Q: The target is a YCII-related domain-containing protein from Actinomycetes.

Its sequence: MKYLVMIQGTQASYDAMEGRPSPGNPVWSEADLAAMFAHMGAINDDLAETGELVDGNGLAAPAQSRTVLAGPDGKPVITDGPYGETKEVLAGYWVVDCASLERVTEIAARVVACPEPEGSTPSPVVIRPIDSGPEA

The starting nanobody, numbered sequentially along its chain: EVQLVESGGGLVQPGGSLTLSCAASGFTFSSYLMAWYRQAPGKKRELVAGVLSGGGTFYMDSVKGRFTISRDNAKNSVYLQMNSLRAEDTAVYYCAASNGWIMARAYWGQGTLVTVSS

Predicted structure:
Amino acid sequence: MKYLVMIQGTQASYDAMEGRPSPGNPVWSEADLAAMFAHMGAINDDLAETGELVDGNGLAAPAQSRTVLAGPDGKPVITDGPYGETKEVLAGYWVVDCASLERVTEIAARVVACPEPEGSTPSPVVIRPIDSGPEA
Amino acid sequence: EVQLVESGGGLVQPGGSLTLSCAASGFTFSSYLMAWYRQAPGKKRELVAGVLSGGGTFYMDSVKGRFTISRDNAKNSVYLQMNSLRAEDTAVYYCAASNGWIMARAYWGQGTLVTVSS
């Protein structure tokens, strides 16, 4: 069964990784970045080896996003940049094909254990089953 | 048609230096994270160093202070300057490119062999 494994982030957390800290978002040192990339790489290698990895990406910062809403007279309303207040948005994801939710929970536990700078505000890793439709 | 072509590998003595190059084509180079990985005989491929699209660099502890990663966006190239080489640095070195920081779907080169031996 396929599952979406999601990491949340904010514009502030992206800024911190680029050297612009804020409260709850300390700067990422070179060692912090190396630890994070090594950790993510090990997860990806293991999932590829077991055949569970379907897809995965880190997303660009919310400042680079575009929002499209339904507008009057069938014309869309388009807004560029981060939306609303500083809220958590999808920062990255995996699509995994696993035998059970228990297995996906093990994977998510590894993802949440990713090293972060001291003083970082933790964000949960969210698992959502991918619905195969009513005829599944 | 993404291509990554590594070069600059060879035989060097311990304490020696070597510069690896990676020429890239088939994508917008300046928007990609570039990294070097290595695989020693009988071991899994491991991260060595990376450079973000914005220019930030990072290194594994085993190479920090000895290796320097850099990129030249005008030449679509990434480099690894390796100094103070040790026998344990012997590996096939791979260039990698990803537009996502999770790197689950990275592009890989064919590798270049570095041998550190007396």

A: All structures and binding outcomes here are computer predictions, not measurements.

Q: What does Ile102Leu + Ala104Val do in the binder's CDR3?

A: Ile102 lies against target Asn57, Gly58, Gly92, Tyr93 and Trp94, with a backbone hydrogen bond to Asn44, while Ala104 meets target Leu53 and Gly56. The pair is predicted to strengthen binding, giving the new working design. Both positions keep their contacts; Leu102 adds target Met40 and Val104 adds target Asn44, though binder Lys64 loses its salt bridge to target Glu30. Fuller nonpolar packing probably helps, but neither swap can be credited alone.

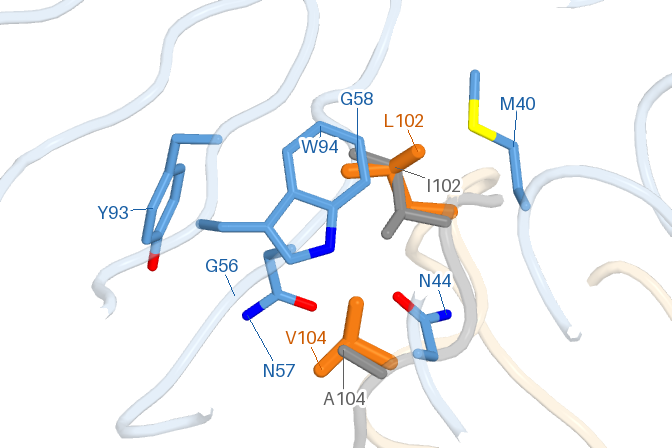
Ile102Leu + Ala104Val, with old side chains in gray, new ones in orange, and target residues including Met40, Asn44 and Trp94 in blue. In every panel, a dashed line is a polar contact in that particular model; the description keeps to bonds found in a majority of the models.

Q: How about Phe58Met + Val104Ser?

A: Phe58, in CDR2, covers Glu30, Leu33, Ala34 and Phe37 on a target helix, and Val104 touches target Asn44, Leu53 and Gly56. Binding is predicted to weaken sharply, so both swaps are dropped. No reliable pose emerges, but losing an aromatic ring and making a nonpolar position polar could undermine both patches.

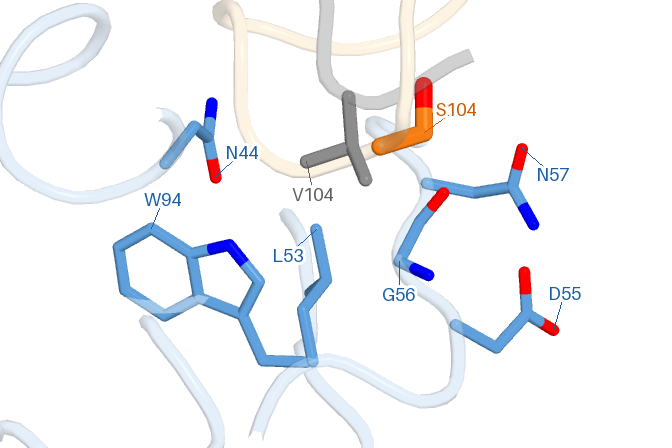
Val104Ser near target Asn44, Leu53 and Gly56.

Q: And Phe58Lys + Leu102His?

A: Phe58 rests on that helix, and Leu102 sits between target Met40 and the strands bearing Asn57 and Trp94. This design is predicted to weaken binding greatly and is set aside. Its placement is too uncertain to read contacts from. Charged or polar groups plausibly suit these largely nonpolar sites poorly.

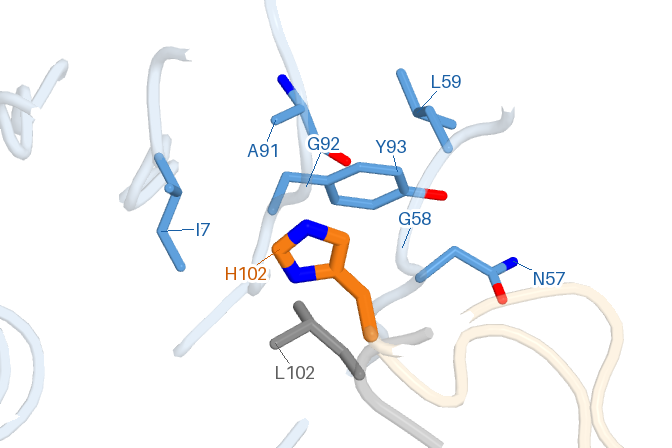
Leu102His laid onto the earlier pose, near target Ile7, Asn57 and Tyr93.

Q: What happens with Gly54Leu + Phe58Arg?

A: Gly54, also in CDR2, grazes target Glu18, while Phe58 has its helix contacts. Predicted binding weakens severely, and the working design stands. Without a trustworthy pose the cause is unclear, though replacing Phe58 is common to this design and the previous two.

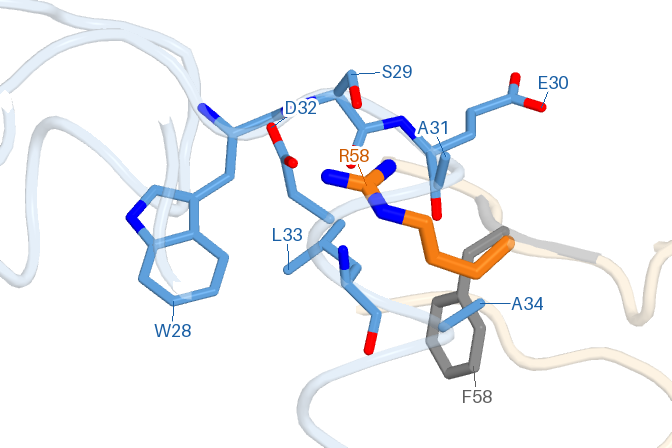
Phe58Arg laid onto the earlier pose, beside target Glu30, Leu33 and Ala34.

Q: What about Gly56Ala alone?

A: The binder's Gly56, in CDR2, has no lasting target contact. Alanine is predicted to strengthen binding and is carried forward. It only brushes target Met17, Glu18 and Leu33, but binder Leu52 now packs against that glutamate and the Gly54 backbone hydrogen-bonds to it. Val104 loses target Asn44. Alanine restricts the backbone more than glycine, so it may settle the loop into a useful shape.

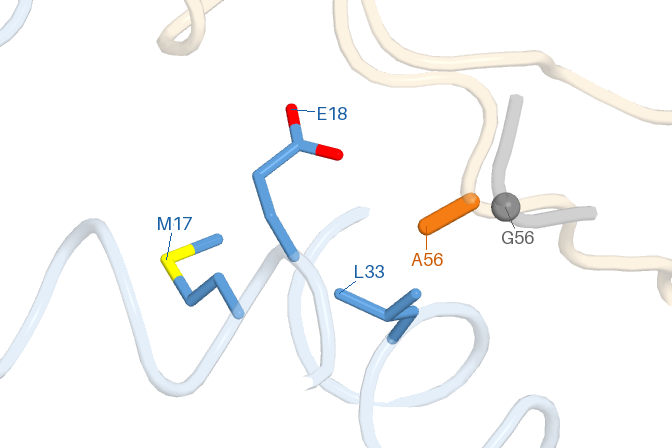
Gly56Ala with target Met17, Glu18 and Leu33.

Q: How does Gly54Leu + Arg105Asn fare?

A: Gly54 has its backbone bond to target Glu18, and Arg105, in CDR3, forms a salt bridge with target Asp55. Together the swaps are predicted to weaken binding, and neither is kept. Neither new residue holds a steady contact, and CDR2 loses further contacts with target Glu18, Glu30 and Leu33. A new backbone bond from Met103 to target Asn44 apparently cannot compensate.

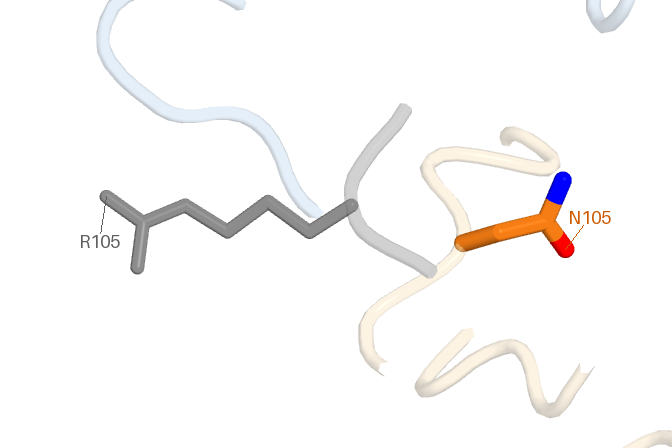
Arg105Asn, with the old binder laid onto the new pose and no target residue close enough to draw.

Q: What comes of Ser53Pro + Trp101Ile?

A: Ser53, in CDR2, lightly touches target Glu18. Trp101, in CDR3, contacts target Ile7, Met36, Gly58 and Ala91, hydrogen-bonding to the Ala91 backbone. Predicted binding is essentially unchanged, so the working design stays. Pro53 remains peripheral, Ile101 meets target Met17, Met36 and Phe37, and CDR2 gains contacts with target Met17 and Glu18. These gains may offset the lost tryptophan contacts.

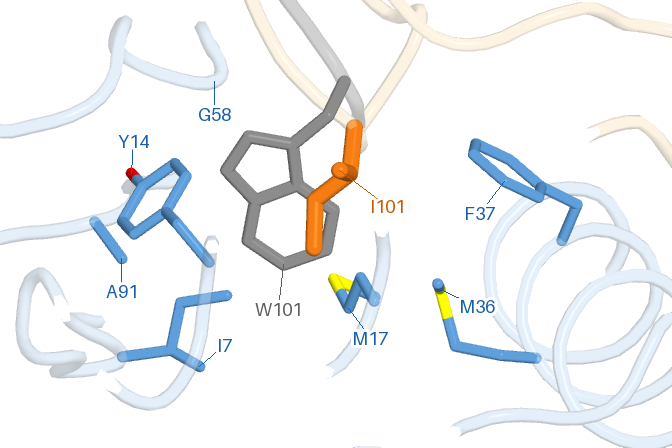
Trp101Ile among target Ile7, Met17, Met36, Phe37 and Ala91.

Q: And Gly54Arg + Leu102Val + Met103Lys?

A: Gly54 bonds to target Glu18, Leu102 fills the site by target Met40 and Trp94, and Met103 skims target Asn44. The combination is predicted to weaken binding substantially and is discarded. Val102 touches target Ile7, Gly92 and Trp94 but loses Met40, Asn57, Gly58 and the Asn44 bond. Arg54 keeps its backbone bond yet approaches the like-charged target Arg20, while Lys103 stays marginal. Underfilling and repulsion are both plausible causes.

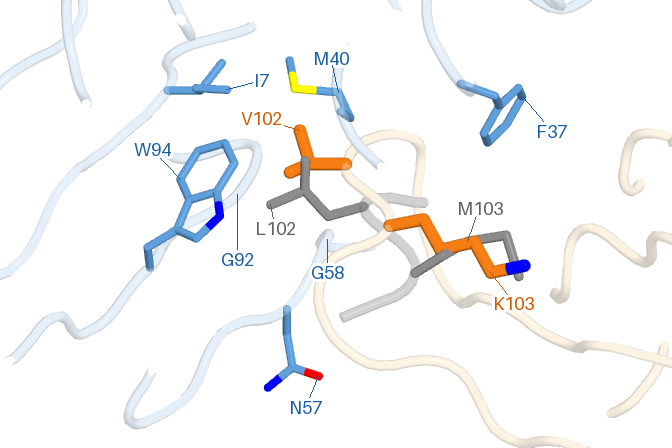
Leu102Val + Met103Lys with target Ile7, Met40, Gly92 and Trp94.

Q: What does Arg105Asn do by itself?

A: Arg105 pairs with target Asp55. Replacing it is predicted to weaken binding, so arginine stays. Asn105 finds no stable partner here, and Leu102 and Val104 lose target Met40 and Leu53, respectively. The salt bridge may help hold this stretch of CDR3 in place.

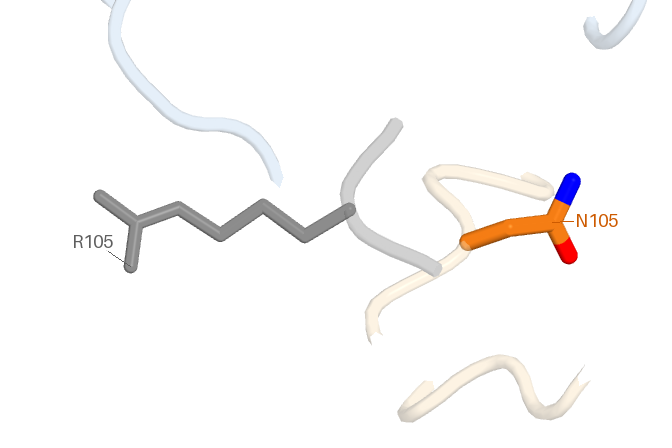
Arg105Asn, with the old binder overlaid on the new pose and no target residue within drawing range.

Q: What about Ser31Ile in CDR1?

A: Ser31 makes no consistent contact. The swap leaves predicted binding about level and is not adopted. Ile31 just reaches target Gln64, probably too lightly to matter.

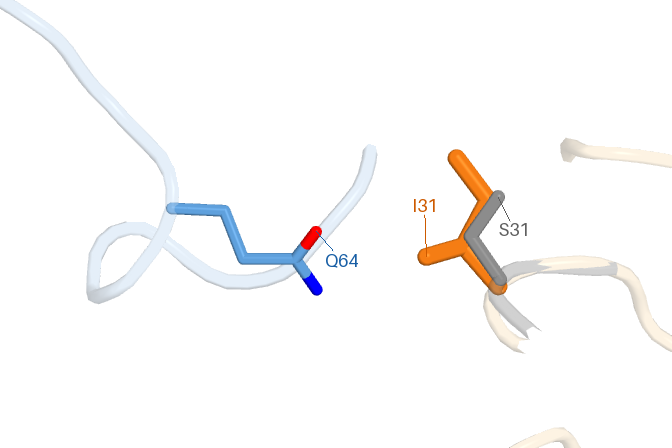
Ser31Ile beside target Gln64.

Q: How about Gly100Ser + Val104Phe?

A: In CDR3, Gly100 grazes target Asn57 and Gly58, and Val104 rests on target Leu53 and Gly56. Binding is predicted to weaken, leaving the working design as it is. Ser100 packs against target Gly58, and Phe104 against target Gly56, Asn57 and Trp94. However, Trp101 and Leu102 lose their hydrogen bonds to the target, suggesting that the added bulk displaces the loop.

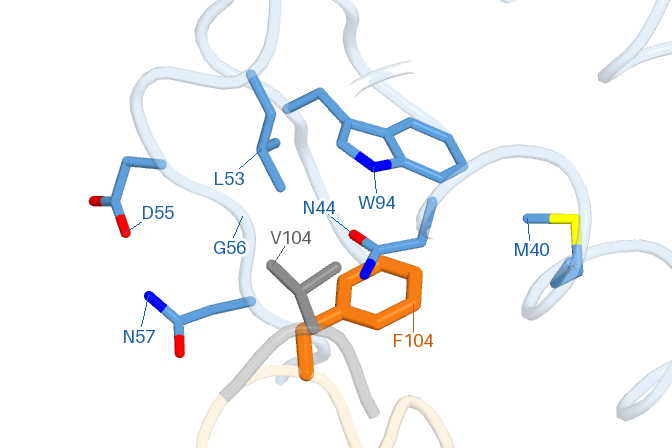
Val104Phe with target Leu53, Gly56, Asn57 and Trp94.

Q: And Arg105Phe?

A: Arg105 again starts from its salt bridge to target Asp55. Phenylalanine is predicted to weaken binding and is rejected. It has no steady contact, and Trp101 trades target Met36 and Gly58 for Tyr14 and Met17. The likely problem is that a nonpolar ring cannot replace the interaction with aspartate.

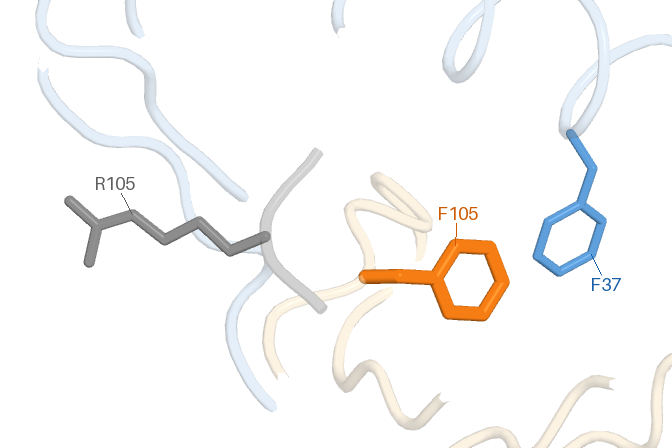
Arg105Phe with target Phe37, the old binder laid onto the new pose.

Q: What happens with Ser53Pro + Asn99Leu + Arg105Asn?

A: Ser53 brushes target Glu18, Asn99 in CDR3 brushes target Gly58, and Arg105 pairs with target Asp55. These swaps are predicted to strengthen binding, and all enter the working design. Leu99 packs against target Ala60, while Asn105 now hydrogen-bonds to target Asp55, Asn57 and the Gly56 backbone. Pro53 still makes little contact, but the backbones of binder Gly55 and Ala56 gain bonds to target Glu18. Since Arg105Asn alone is unfavorable, its companions may position the loops so that the shorter side chain finds partners.

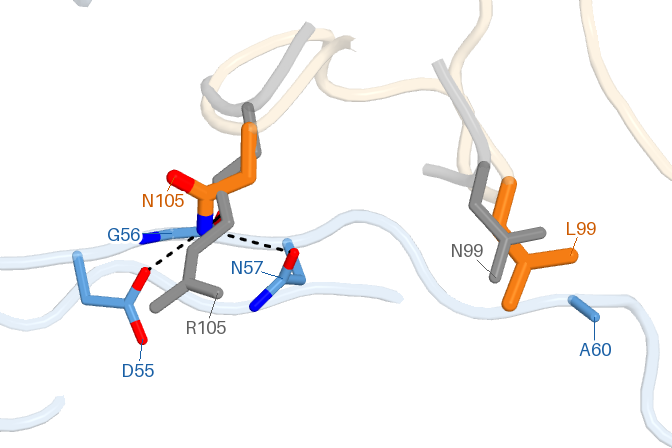
Arg105Asn + Asn99Leu with target Asp55, Gly56, Asn57 and Ala60.

Q: How does Phe58Leu + Leu99Arg + Gly100Pro + Trp101Tyr fare?

A: Phe58 covers target Leu33, Ala34 and Phe37, and Leu99 touches target Ala60. Gly100 shares a backbone hydrogen bond with target Gly58, while Trp101 fills a site including target Ile7, Met36, Phe37 and Ala91. Predicted binding weakens greatly, and the design is dropped. The pose shifts: Leu58 retains only target Phe37, Arg99 lies along target Gly58 to Ala60, and Tyr101 moves toward target Ser13, Tyr14 and Met17. Pro100, lacking an amide hydrogen, loses the backbone bond. That loss and the reduced helix coverage could both contribute.

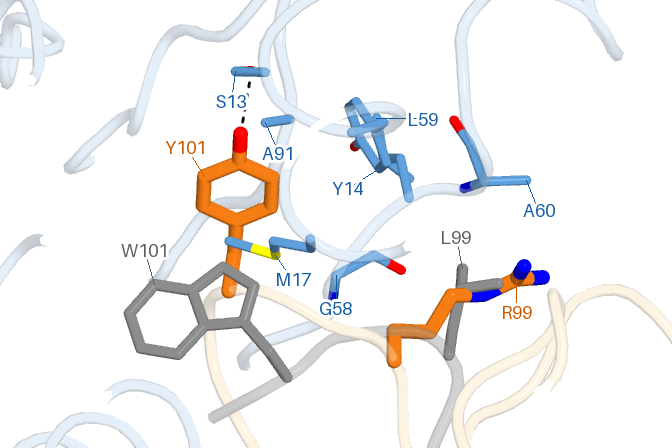
Trp101Tyr + Leu99Arg near target Ser13, Tyr14, Met17 and Leu59, the old binder laid onto the new pose.

Q: What about Ala56Lys + Val104Gln + Asn105Ser?

A: Ala56 touches and bonds to target Glu18, Val104 meets target Asn44 and Gly56, and Asn105 bonds along the target's Asp55 strand. The set is predicted to weaken binding and is not retained. Lys56 turns to target Leu33 and the Trp28 backbone, Gln104 touches target Leu53, and Ser105 has no lasting partner. Binder Gly55 and Gly100 also lose their backbone bonds, so disrupted hydrogen bonding in both loops is a likely cause.

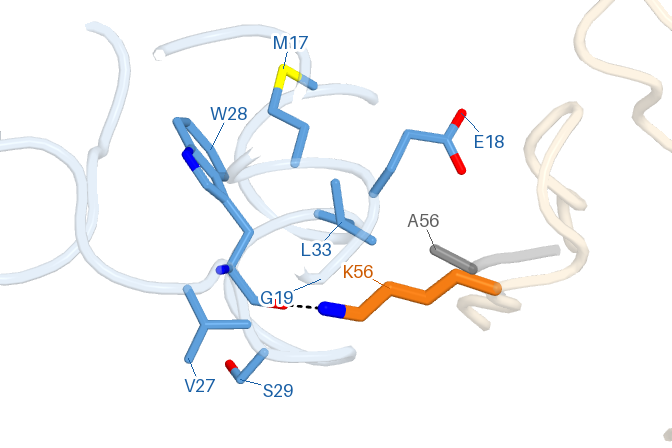
Ala56Lys with target Glu18, Trp28 and Leu33.

Q: And Ser31Ile + Gly54Leu + Ser98Ala + Trp101Ile?

A: Ser31 skims target Gln64, Gly54 bonds to target Glu18, and Ser98, in CDR3, has no steady contact. Trp101 spans target Ile7, Met36, Phe37, Met40, Gly58, Ala91 and Gly92. Binding is predicted to strengthen, making this the working design. Ile31 packs against target Gln64, Leu54 keeps the bond to target Glu18 and adds packing, and Ile101 meets target Ile7, Met17, Met36 and Phe37. Ala98 stays out of contact. Gly100 switches its backbone bond to target Leu59, and Leu102 loses its bond to target Asn44. The benefit may depend on the combination, since Ser31Ile, Gly54Leu and Trp101Ile each appear earlier without a gain.

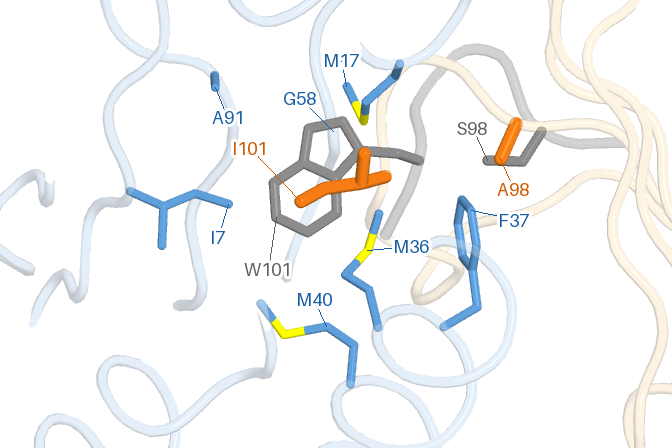
Trp101Ile + Ser98Ala with target Ile7, Met17, Met36 and Phe37.

Q: What does Leu52Val do?

A: Leu52, in CDR2, nestles against target Met17, Glu18 and Leu33. This single swap is predicted to weaken binding sharply, so leucine stays. Val52 scarcely reaches those residues, and binder Gly55 and Ala56 lose their bonds to target Glu18. Leucine's extra length probably supplies packing while supporting the loop.

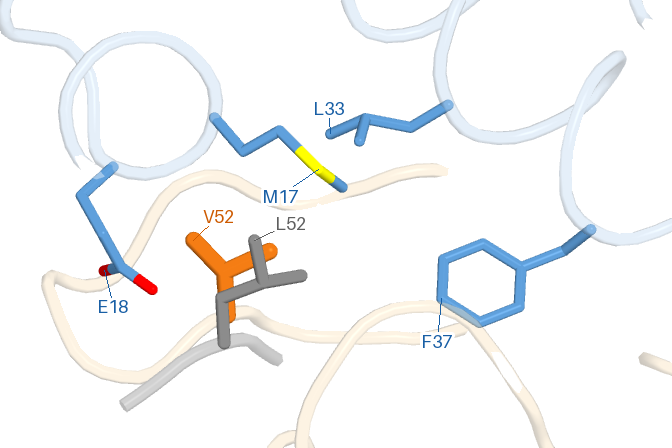
Leu52Val with target Met17, Glu18, Leu33 and Phe37.

Q: Which design comes out best overall?

A: The design carrying Ser31Ile + Ser53Pro + Gly54Leu + Gly56Ala + Ser98Ala + Asn99Leu + Trp101Ile + Ile102Leu + Ala104Val + Arg105Asn is predicted to bind far more strongly than the start, with a confidently modelled interface.

Its sequence: EVQLVESGGGLVQPGGSLTLSCAASGFTFSIYLMAWYRQAPGKKRELVAGVLPLGATFYMDSVKGRFTISRDNAKNSVYLQMNSLRAEDTAVYYCAAALGILMVNAYWGQGTLVTVSS

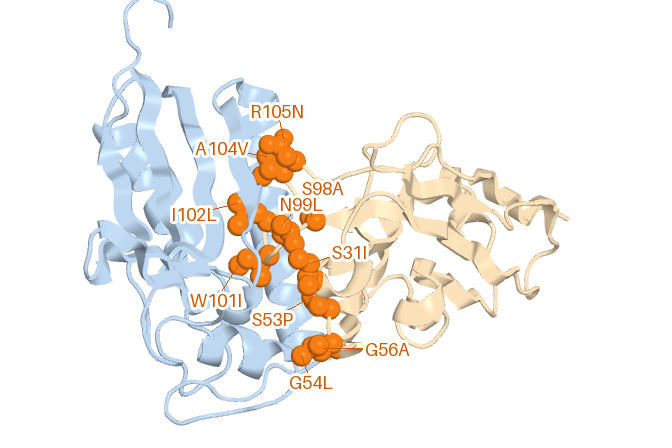
The whole final complex, with the target pale blue, the binder pale orange and side chains that differ from the start as orange spheres.

Q: What does this target want from a binder?

A: The predictions favor well-fitted nonpolar side chains bordered by hydrogen bonds. In CDR2, that means leucine at 52 reaching target Met17, Glu18 and Leu33, phenylalanine at 58 covering the helix around target Phe37, and alanine at 56 in a loop whose backbone engages target Glu18.

In CDR3, they favor aliphatic residues: Leu99 on target Leu59, Ile101 by target Met36 and Phe37, where tryptophan also fits, Leu102 by target Tyr93 and Trp94, and Val104 on target Leu53. Gly100 bonds to the target backbone, and position 105 needs a polar partner for target Asp55, either arginine or, with suitable accompanying swaps, asparagine.

The clearest things to avoid are shortening Leu52 and leaving position 105 unpaired. The predictions also disfavor replacing Phe58, putting valine or histidine at 102, making 104 polar or bulky, and placing positive charge near target Arg20, although that evidence comes only from combined swaps.